User: I have a nanobody and its target, the sulfurtransferase TusA. How does the starting design sit?

Target: MKKIFEKKRNILDLRGLYCPDVVSSLRKTMRNIKNGDIILVISDDISIKQDIQYFCNFMGHNILDYHDKYIPFRYLLKRGSSTIT

Starting nanobody: QVQLVESGGGVVQTGDSLMLSCTVSGHTSSINILGWFRQTPRKQREFVAAILVSYDIEIYGNSVKGRFTVSRDNAKNMVYLRMNSLKPEDTAVYFCAVHTEPGSLSLEPEDMSYWGQGTQVTVSS

Predicted complex (target, then binder):
Amino acid sequence: MKKIFEKKRNILDLRGLYCPDVVSSLRKTMRNIKNGDIILVISDDISIKQDIQYFCNFMGHNILDYHDKYIPFRYLLKRGSSTIT
Amino acid sequence: QVQLVESGGGVVQTGDSLMLSCTVSGHTSSINILGWFRQTPRKQREFVAAILVSYDIEIYGNSVKGRFTVSRDNAKNMVYLRMNSLKPEDTAVYFCAVHTEPGSLSLEPEDMSYWGQGTQVTVSS
């Protein structure tokens, strides 16, 4: 659970990005981390929540937690072991 | 075990600025969230601002965004809240709090692990 203190941050900052590039950024970032790695995704745009949900569902990643009450909105994701299975 | 001590509260006028400080001591390496909360009589504690320690991300409550700034000095184990453009509705006891649960991003008051004693801020008309 608390194992990566010295490594401590995988983060994808989507603040200031427009919707068309959100999925591309997610795909690139998740490809570059290991299976089981956890990453924080942040945004000021509530509309990306649906994009993140669809992306994770399609790619087989897990949304561990999300907080969309205060800006920046935060999504804690875990990379899945394979794309579909 | 973590200990928290707030300072810097006082009485100010509408429109003034004030900076609160929080000294953090003890097992500080376990801290995931450094937060500021406030409470008025008869109300529950309200989230003001926080830092997600591992990510160095600041989060602000809706009523203070643009006016307040949370920051920290890791070398001194200090957390700060700079409050600008103060209004009478900012009058409250301000608390420093920390969250030590691994992996949690919760900013709910009931999820905080340790609390300071609070410092009063009073904003006069």

Model: All structures and effects here come from calculations on a modelled interface, not from experiment. Numbering is sequential along each chain, not by an antibody scheme.

The nanobody lies against the target's strands and adjoining loops. In CDR2, Y55 rests on target R9, I11 and L40, I57 on target I11, I42 and P72, and I59 on target Y70 and R74. Framework F47 and K65 meet target Y70 and I71, respectively, while CDR3's L105 covers target H67 and L76. Each step alters the nanobody and is compared with the reference, the best design so far.

User: What do I57F and I59F do?

Model: Predicted binding is far weaker. The model cannot place this variant reliably, so its contacts are unknown. Both isoleucines fit against the target in the reference, and two aromatic rings may be too bulky there.

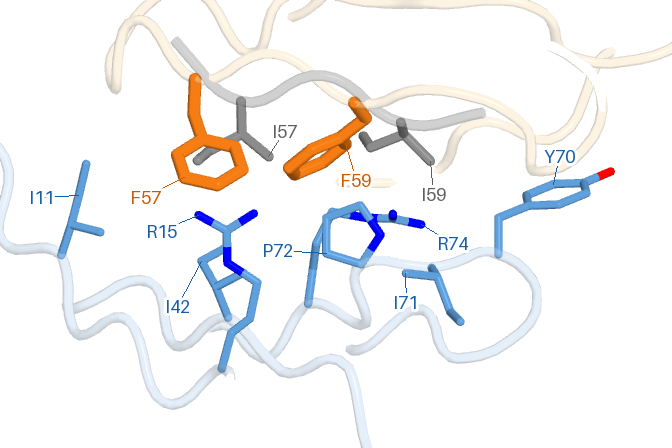
I57F and I59F near target I11, I42, Y70 and R74, with old side chains gray, new ones orange and target residues blue. Dashes in these pictures mark polar contacts in a single prediction; the text follows the consensus of the predictions, so the two can differ.

User: And I57E, L105F and L107M?

Model: They rank far lower, again without a trustworthy pose. Glutamate brings charge to a position facing nonpolar target I11, I42 and P72, which could be costly, but the two CDR3 substitutions may also contribute.

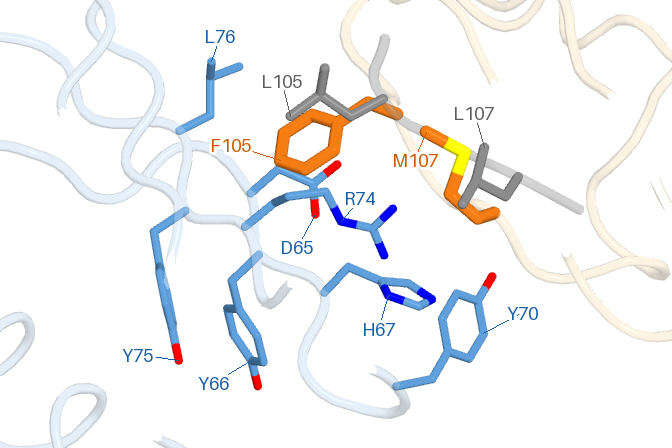
L105F and L107M with target H67, Y70, R74 and L76.

User: How about L105I with L107V?

Model: This pair is favored by the calculation and becomes the reference. Where L105 meets target H67 and L76, I105 lies against L40, H67 and R74 and forms a backbone hydrogen bond to R74. V107 settles on target Y70, which L107 only grazes. Branching close to the backbone may suit this surface, though the two effects cannot be separated.

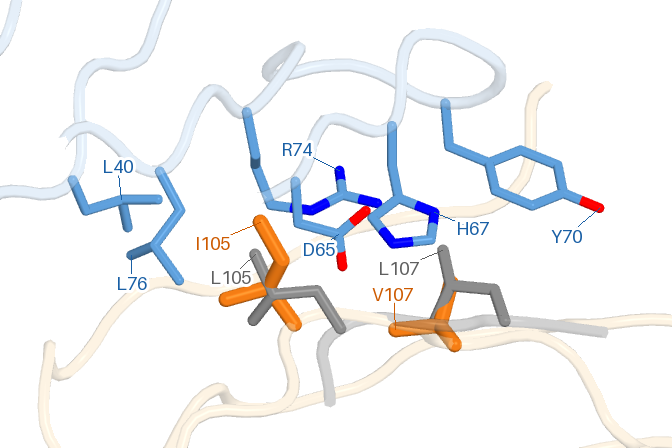
L105I and L107V beside target L40, H67, Y70 and R74.

User: What happens with S54G, H99N and G103R?

Model: Predicted affinity increases, and all three are carried forward. S54 scarcely reaches target R9, whereas G54 hydrogen-bonds to it backbone to backbone, perhaps thanks to glycine's flexibility. R103 trades glycine's faint contact with target L76 for packing on I38, although its positive charge sits near target R9. Position 99 has no lasting contact either way, and I105's hydrogen bond disappears.

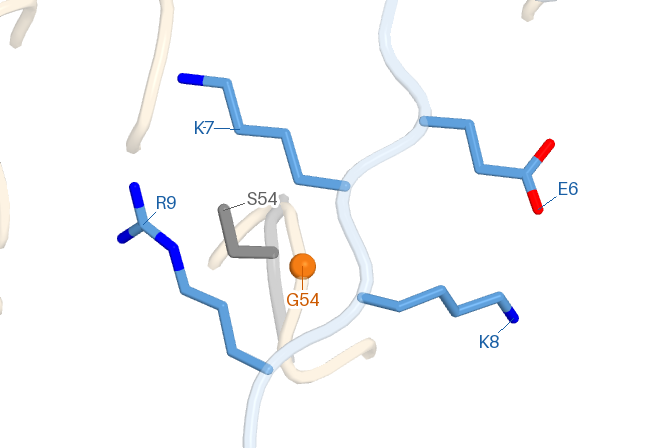
S54G alongside target E6, K7, K8 and R9.

User: What about T28M, L52W and Y55V?

Model: The combination is predicted to be very damaging. In the reference, Y55 spans target R9, N10, I11 and L40; valine reaches only I11, and G54's bond to R9 goes too. W52 presses on target L40 and R74 more than leucine does, while CDR1 position 28 stays peripheral. Losing the broad tyrosine contact is a plausible cause.

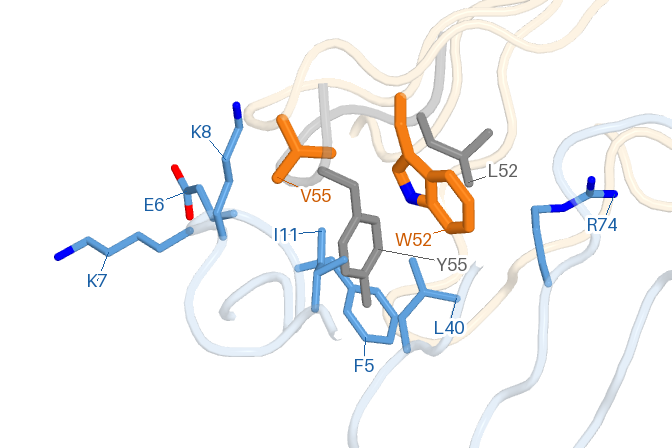
Y55V and L52W near target I11, L40 and R74, with the old binder laid onto the new pose.

User: And V53I, I57R and S106I?

Model: That design ranks lower. Position 53 stays on target F5. R57 keeps isoleucine's contact with target I42, adds I11 and forms a salt bridge with D13, but approaches positively charged R15. I106 packs against target H67, which S106 only brushes, while I105 loses it. Repulsion or that exchange may offset the gains.

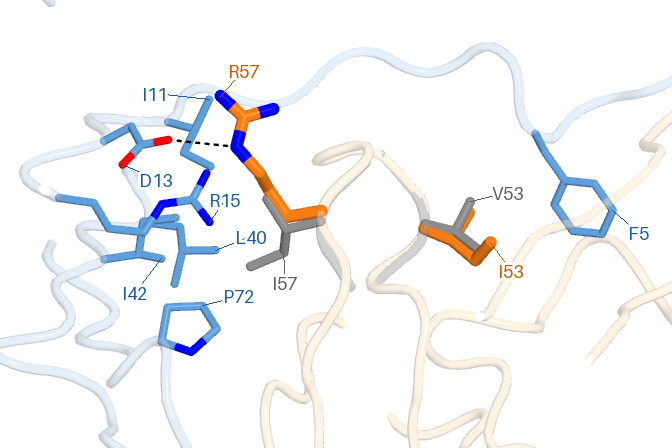
I57R and V53I with target F5, I11, D13, R15 and I42.

User: What do T28L, Y55L and I105L give?

Model: Predicted affinity decreases sharply. L55 retains only target R9 of tyrosine's partners. I105 in the reference covers target L40, D65, H67, R74 and L76, but leucine packs only against L76, with a backbone bond to R74. G54's bond and position 28's faint contact vanish too. Leucine seems a poor shape match at 55, 105 or both.

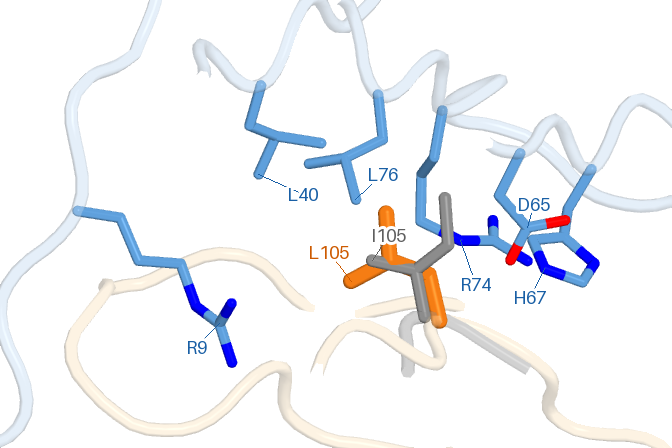
I105L among target L40, D65, H67, R74 and L76.

User: How do L52F and I59D fare?

Model: They are strongly disfavored by the calculation, and no dependable pose emerges. Aspartate removes the hydrocarbon that I59 lays against target Y70 and R74, and phenylalanine adds bulk near target L40. Either could be responsible.

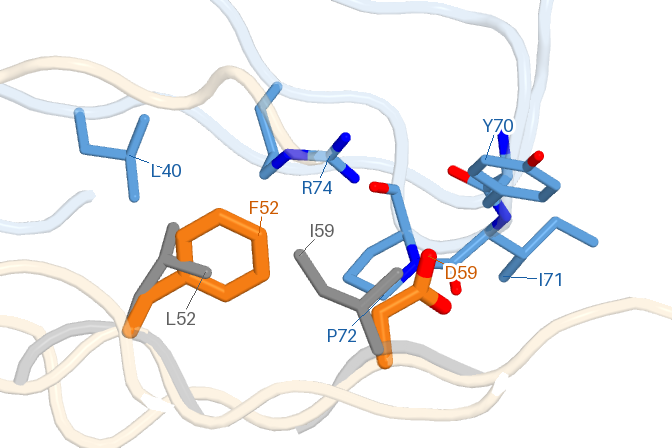
I59D and L52F near target L40, Y70 and R74, with the variant laid onto the earlier design's pose.

User: What about I31Y with I59L?

Model: Predicted binding is weaker. Neither residue at CDR1 position 31 engages the target steadily. L59 keeps target R74 but lets go of Y70, the pose shifts, and V53 leaves target F5. Isoleucine's shape may suit 59 better, although Y31 could act indirectly.

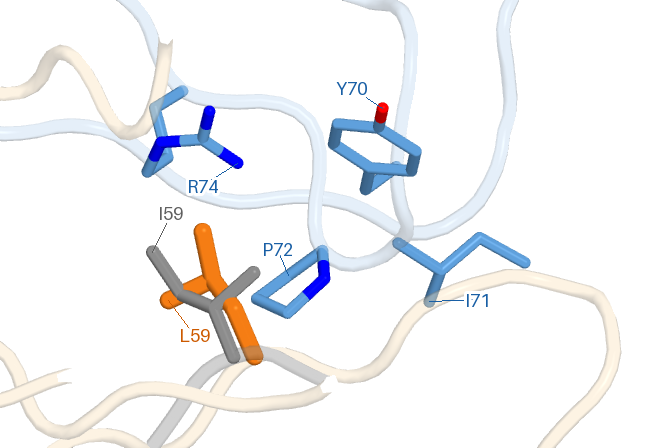
I59L beside target Y70, I71, P72 and R74.

User: And S30T with N32A?

Model: These are predicted to be tolerated, ranking about level with the reference, which stays. Position 30 remains out of steady contact. Alanine removes N32's hydrogen bond to target R9, while I105 regains its backbone bond to target R74. The N32 bond therefore looks dispensable, or its loss is offset.

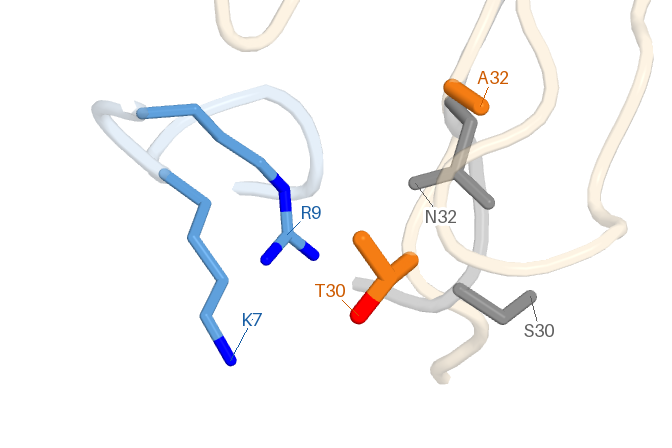
N32A and S30T near target K7 and R9.

User: What do R103G and I105F do?

Model: The variant ranks much lower. Glycine removes the charge near target R9, but also the packing on I38. F105 holds only target L40 and L76 from isoleucine's broad patch. G54's bond to R9 and Y55's contact with target N10 disappear as well, so the disturbance appears to reach CDR2.

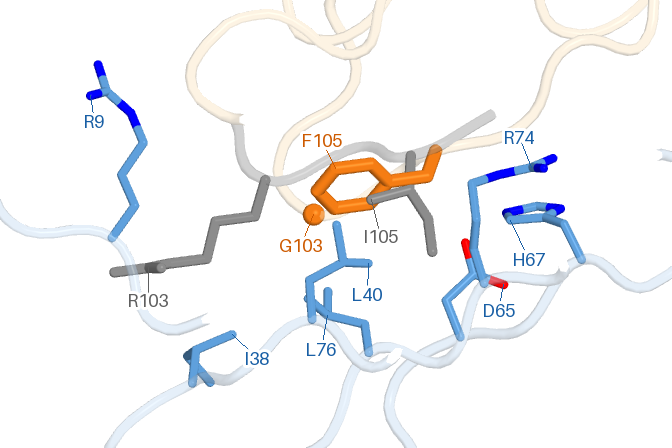
I105F and R103G with target R9, I38, L40 and L76.

User: How about L52H and I59L?

Model: Predicted affinity decreases. H52 lacks even leucine's light contact with target L40 and R74, and L59 again meets R74 without Y70. Both designs containing L59 rank lower, which hints at a preference for isoleucine, though neither isolates it.

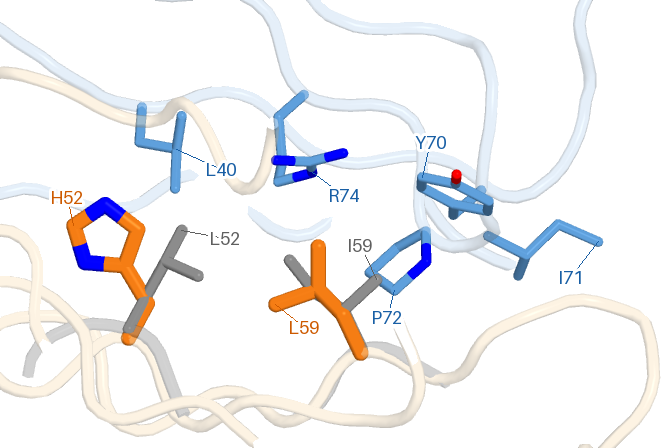
I59L and L52H near target L40, Y70 and R74.

User: And Y55F with I105W?

Model: Predicted binding is much weaker. Without the hydroxyl, F55 keeps target R9, I11 and L40 but loses N10. W105 lies against target R9 and L40 and makes a backbone bond to R74, giving up D65, H67 and L76. G54's bond is lost. The large indole probably fits poorly, though the missing hydroxyl may matter too.

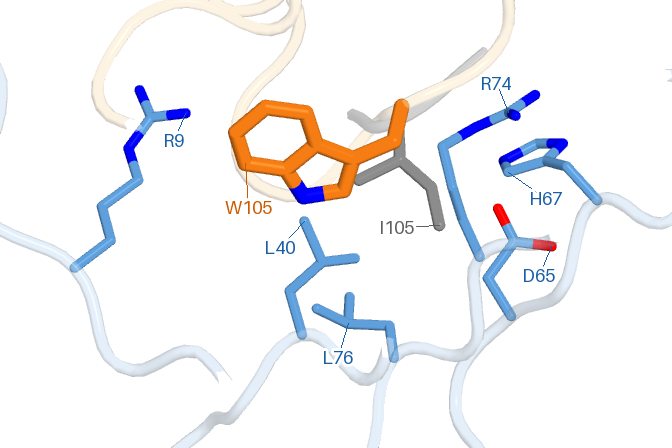
I105W among target R9, L40, H67, R74 and L76.

User: What happens with I31T and R103W?

Model: They are predicted to be advantageous and give the new reference. W103 keeps target I38 and packs against R9, replacing a like-charge encounter with an aromatic surface well suited to arginine. P102 and I105 gain backbone hydrogen bonds to target R9 and R74, respectively, while V53 leaves target F5. Position 31 still has no stable contact, so tryptophan is the likelier contributor.

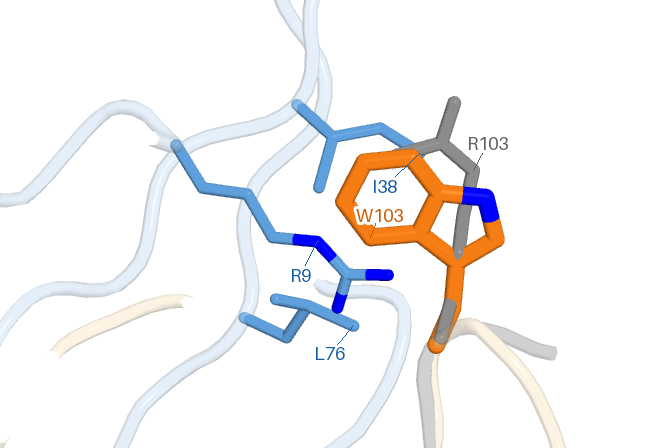
R103W with target R9, I38 and L76.

User: What about V53H and P102W?

Model: The calculation strongly disfavors them. H53 gains a backbone bond to target R9, and W102 keeps proline's bond while adding packing on target I4, F5 and R9. However, W103 loses its hold on R9. Proline's rigidity may help position CDR3, but the contacts alone do not explain so large a drop.

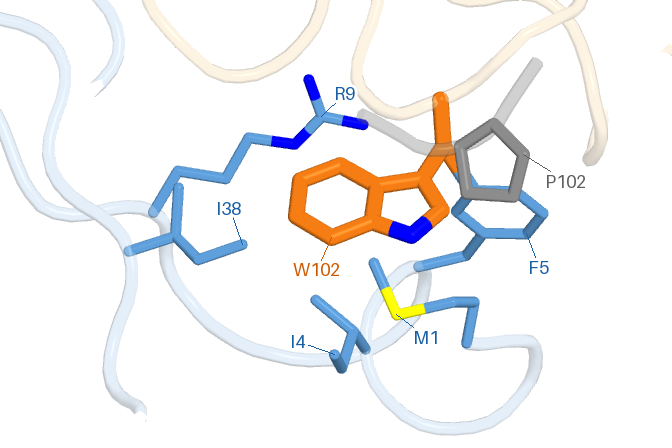
P102W near target I4, F5, R9 and I38.

User: And Y55P, W103L and V107G?

Model: Together they rank far lower. P55 keeps only target I11, L103 keeps I38 but not R9, and G107 gives up Y70. P102's bond to R9 also goes. All three side chains shrink, and the lost coverage probably accounts for the result.

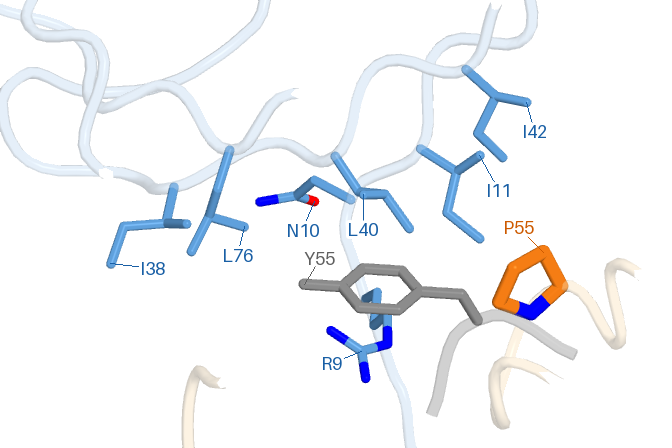
Y55P beside target R9, N10, I11 and L40.

User: How do G54R and S106Q fare?

Model: Predicted binding is weaker. Unlike serine, Q106 hydrogen-bonds to target D65 and the Y66 backbone, and packs against H67. But R54 loses glycine's backbone bond to target R9. The N32 and P102 bonds to R9 vanish too, and Y55 swaps packing on it for a backbone bond. Disruption around R9 seems to outweigh glutamine's gains.

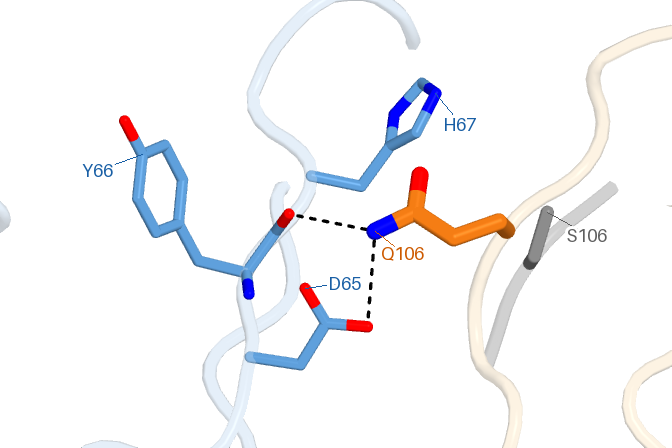
S106Q with target D65, Y66 and H67.

User: What do W103D and I105F give?

Model: They are disfavored by the calculation. D103 forms a salt bridge with target R9 and touches L76, but gives up tryptophan's packing on R9 and I38. F105 keeps target L40, L76 and the backbone bond to R74, yet no longer packs on D65, H67 or R74. N32's bond goes too. The charge pairing apparently cannot make up for these losses.

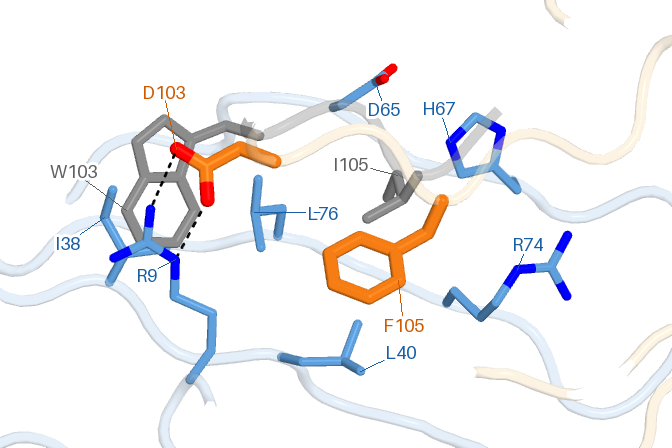
I105F and W103D with target R9, I38, L40, R74 and L76.

User: Which design is best overall, and what does this target want?

Model: The best carries I31T, S54G, H99N, G103W, L105I and L107V relative to the start. It ranks far higher, with a confidently modelled interface.

Best nanobody: QVQLVESGGGVVQTGDSLMLSCTVSGHTSSTNILGWFRQTPRKQREFVAAILVGYDIEIYGNSVKGRFTVSRDNAKNMVYLRMNSLKPEDTAVYFCAVNTEPWSISVEPEDMSYWGQGTQVTVSS

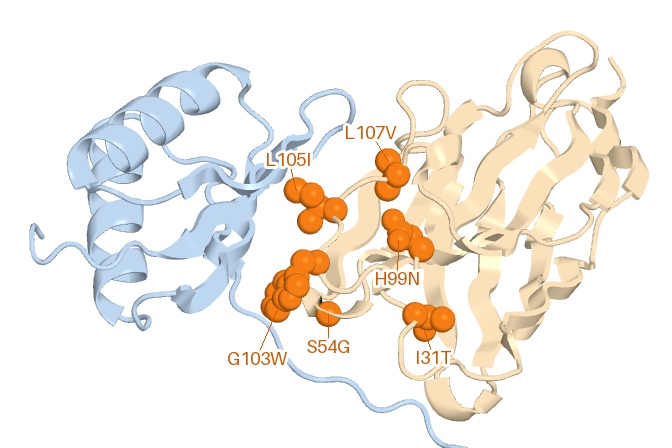
The whole final complex, with the target pale blue, the binder pale orange and side chains that differ from the start as orange spheres.

The predictions favor surrounding target R9 with backbone hydrogen bonds from G54 and P102 and aromatic packing from Y55 and W103. Those rings also cover target I11, L40 and I38. Elsewhere they favor branched aliphatic side chains: I105 across target L40, D65, H67, R74 and L76, V107 on Y70, I57 on I42 and I59 on R74. Around this core, nanobody F47 and K65 rest on target Y70 and I71, N74 hydrogen-bonds to target E6, and E108 forms a salt bridge with target K69.

The calculations discourage replacing Y55, placing aromatics at 105, and putting charge or extra bulk at 57 and 59, although these substitutions always come with others. Above all, they favor preserving the fit around target R9 and nanobody I105, since a new salt bridge or extra contact does not by itself ensure stronger predicted binding.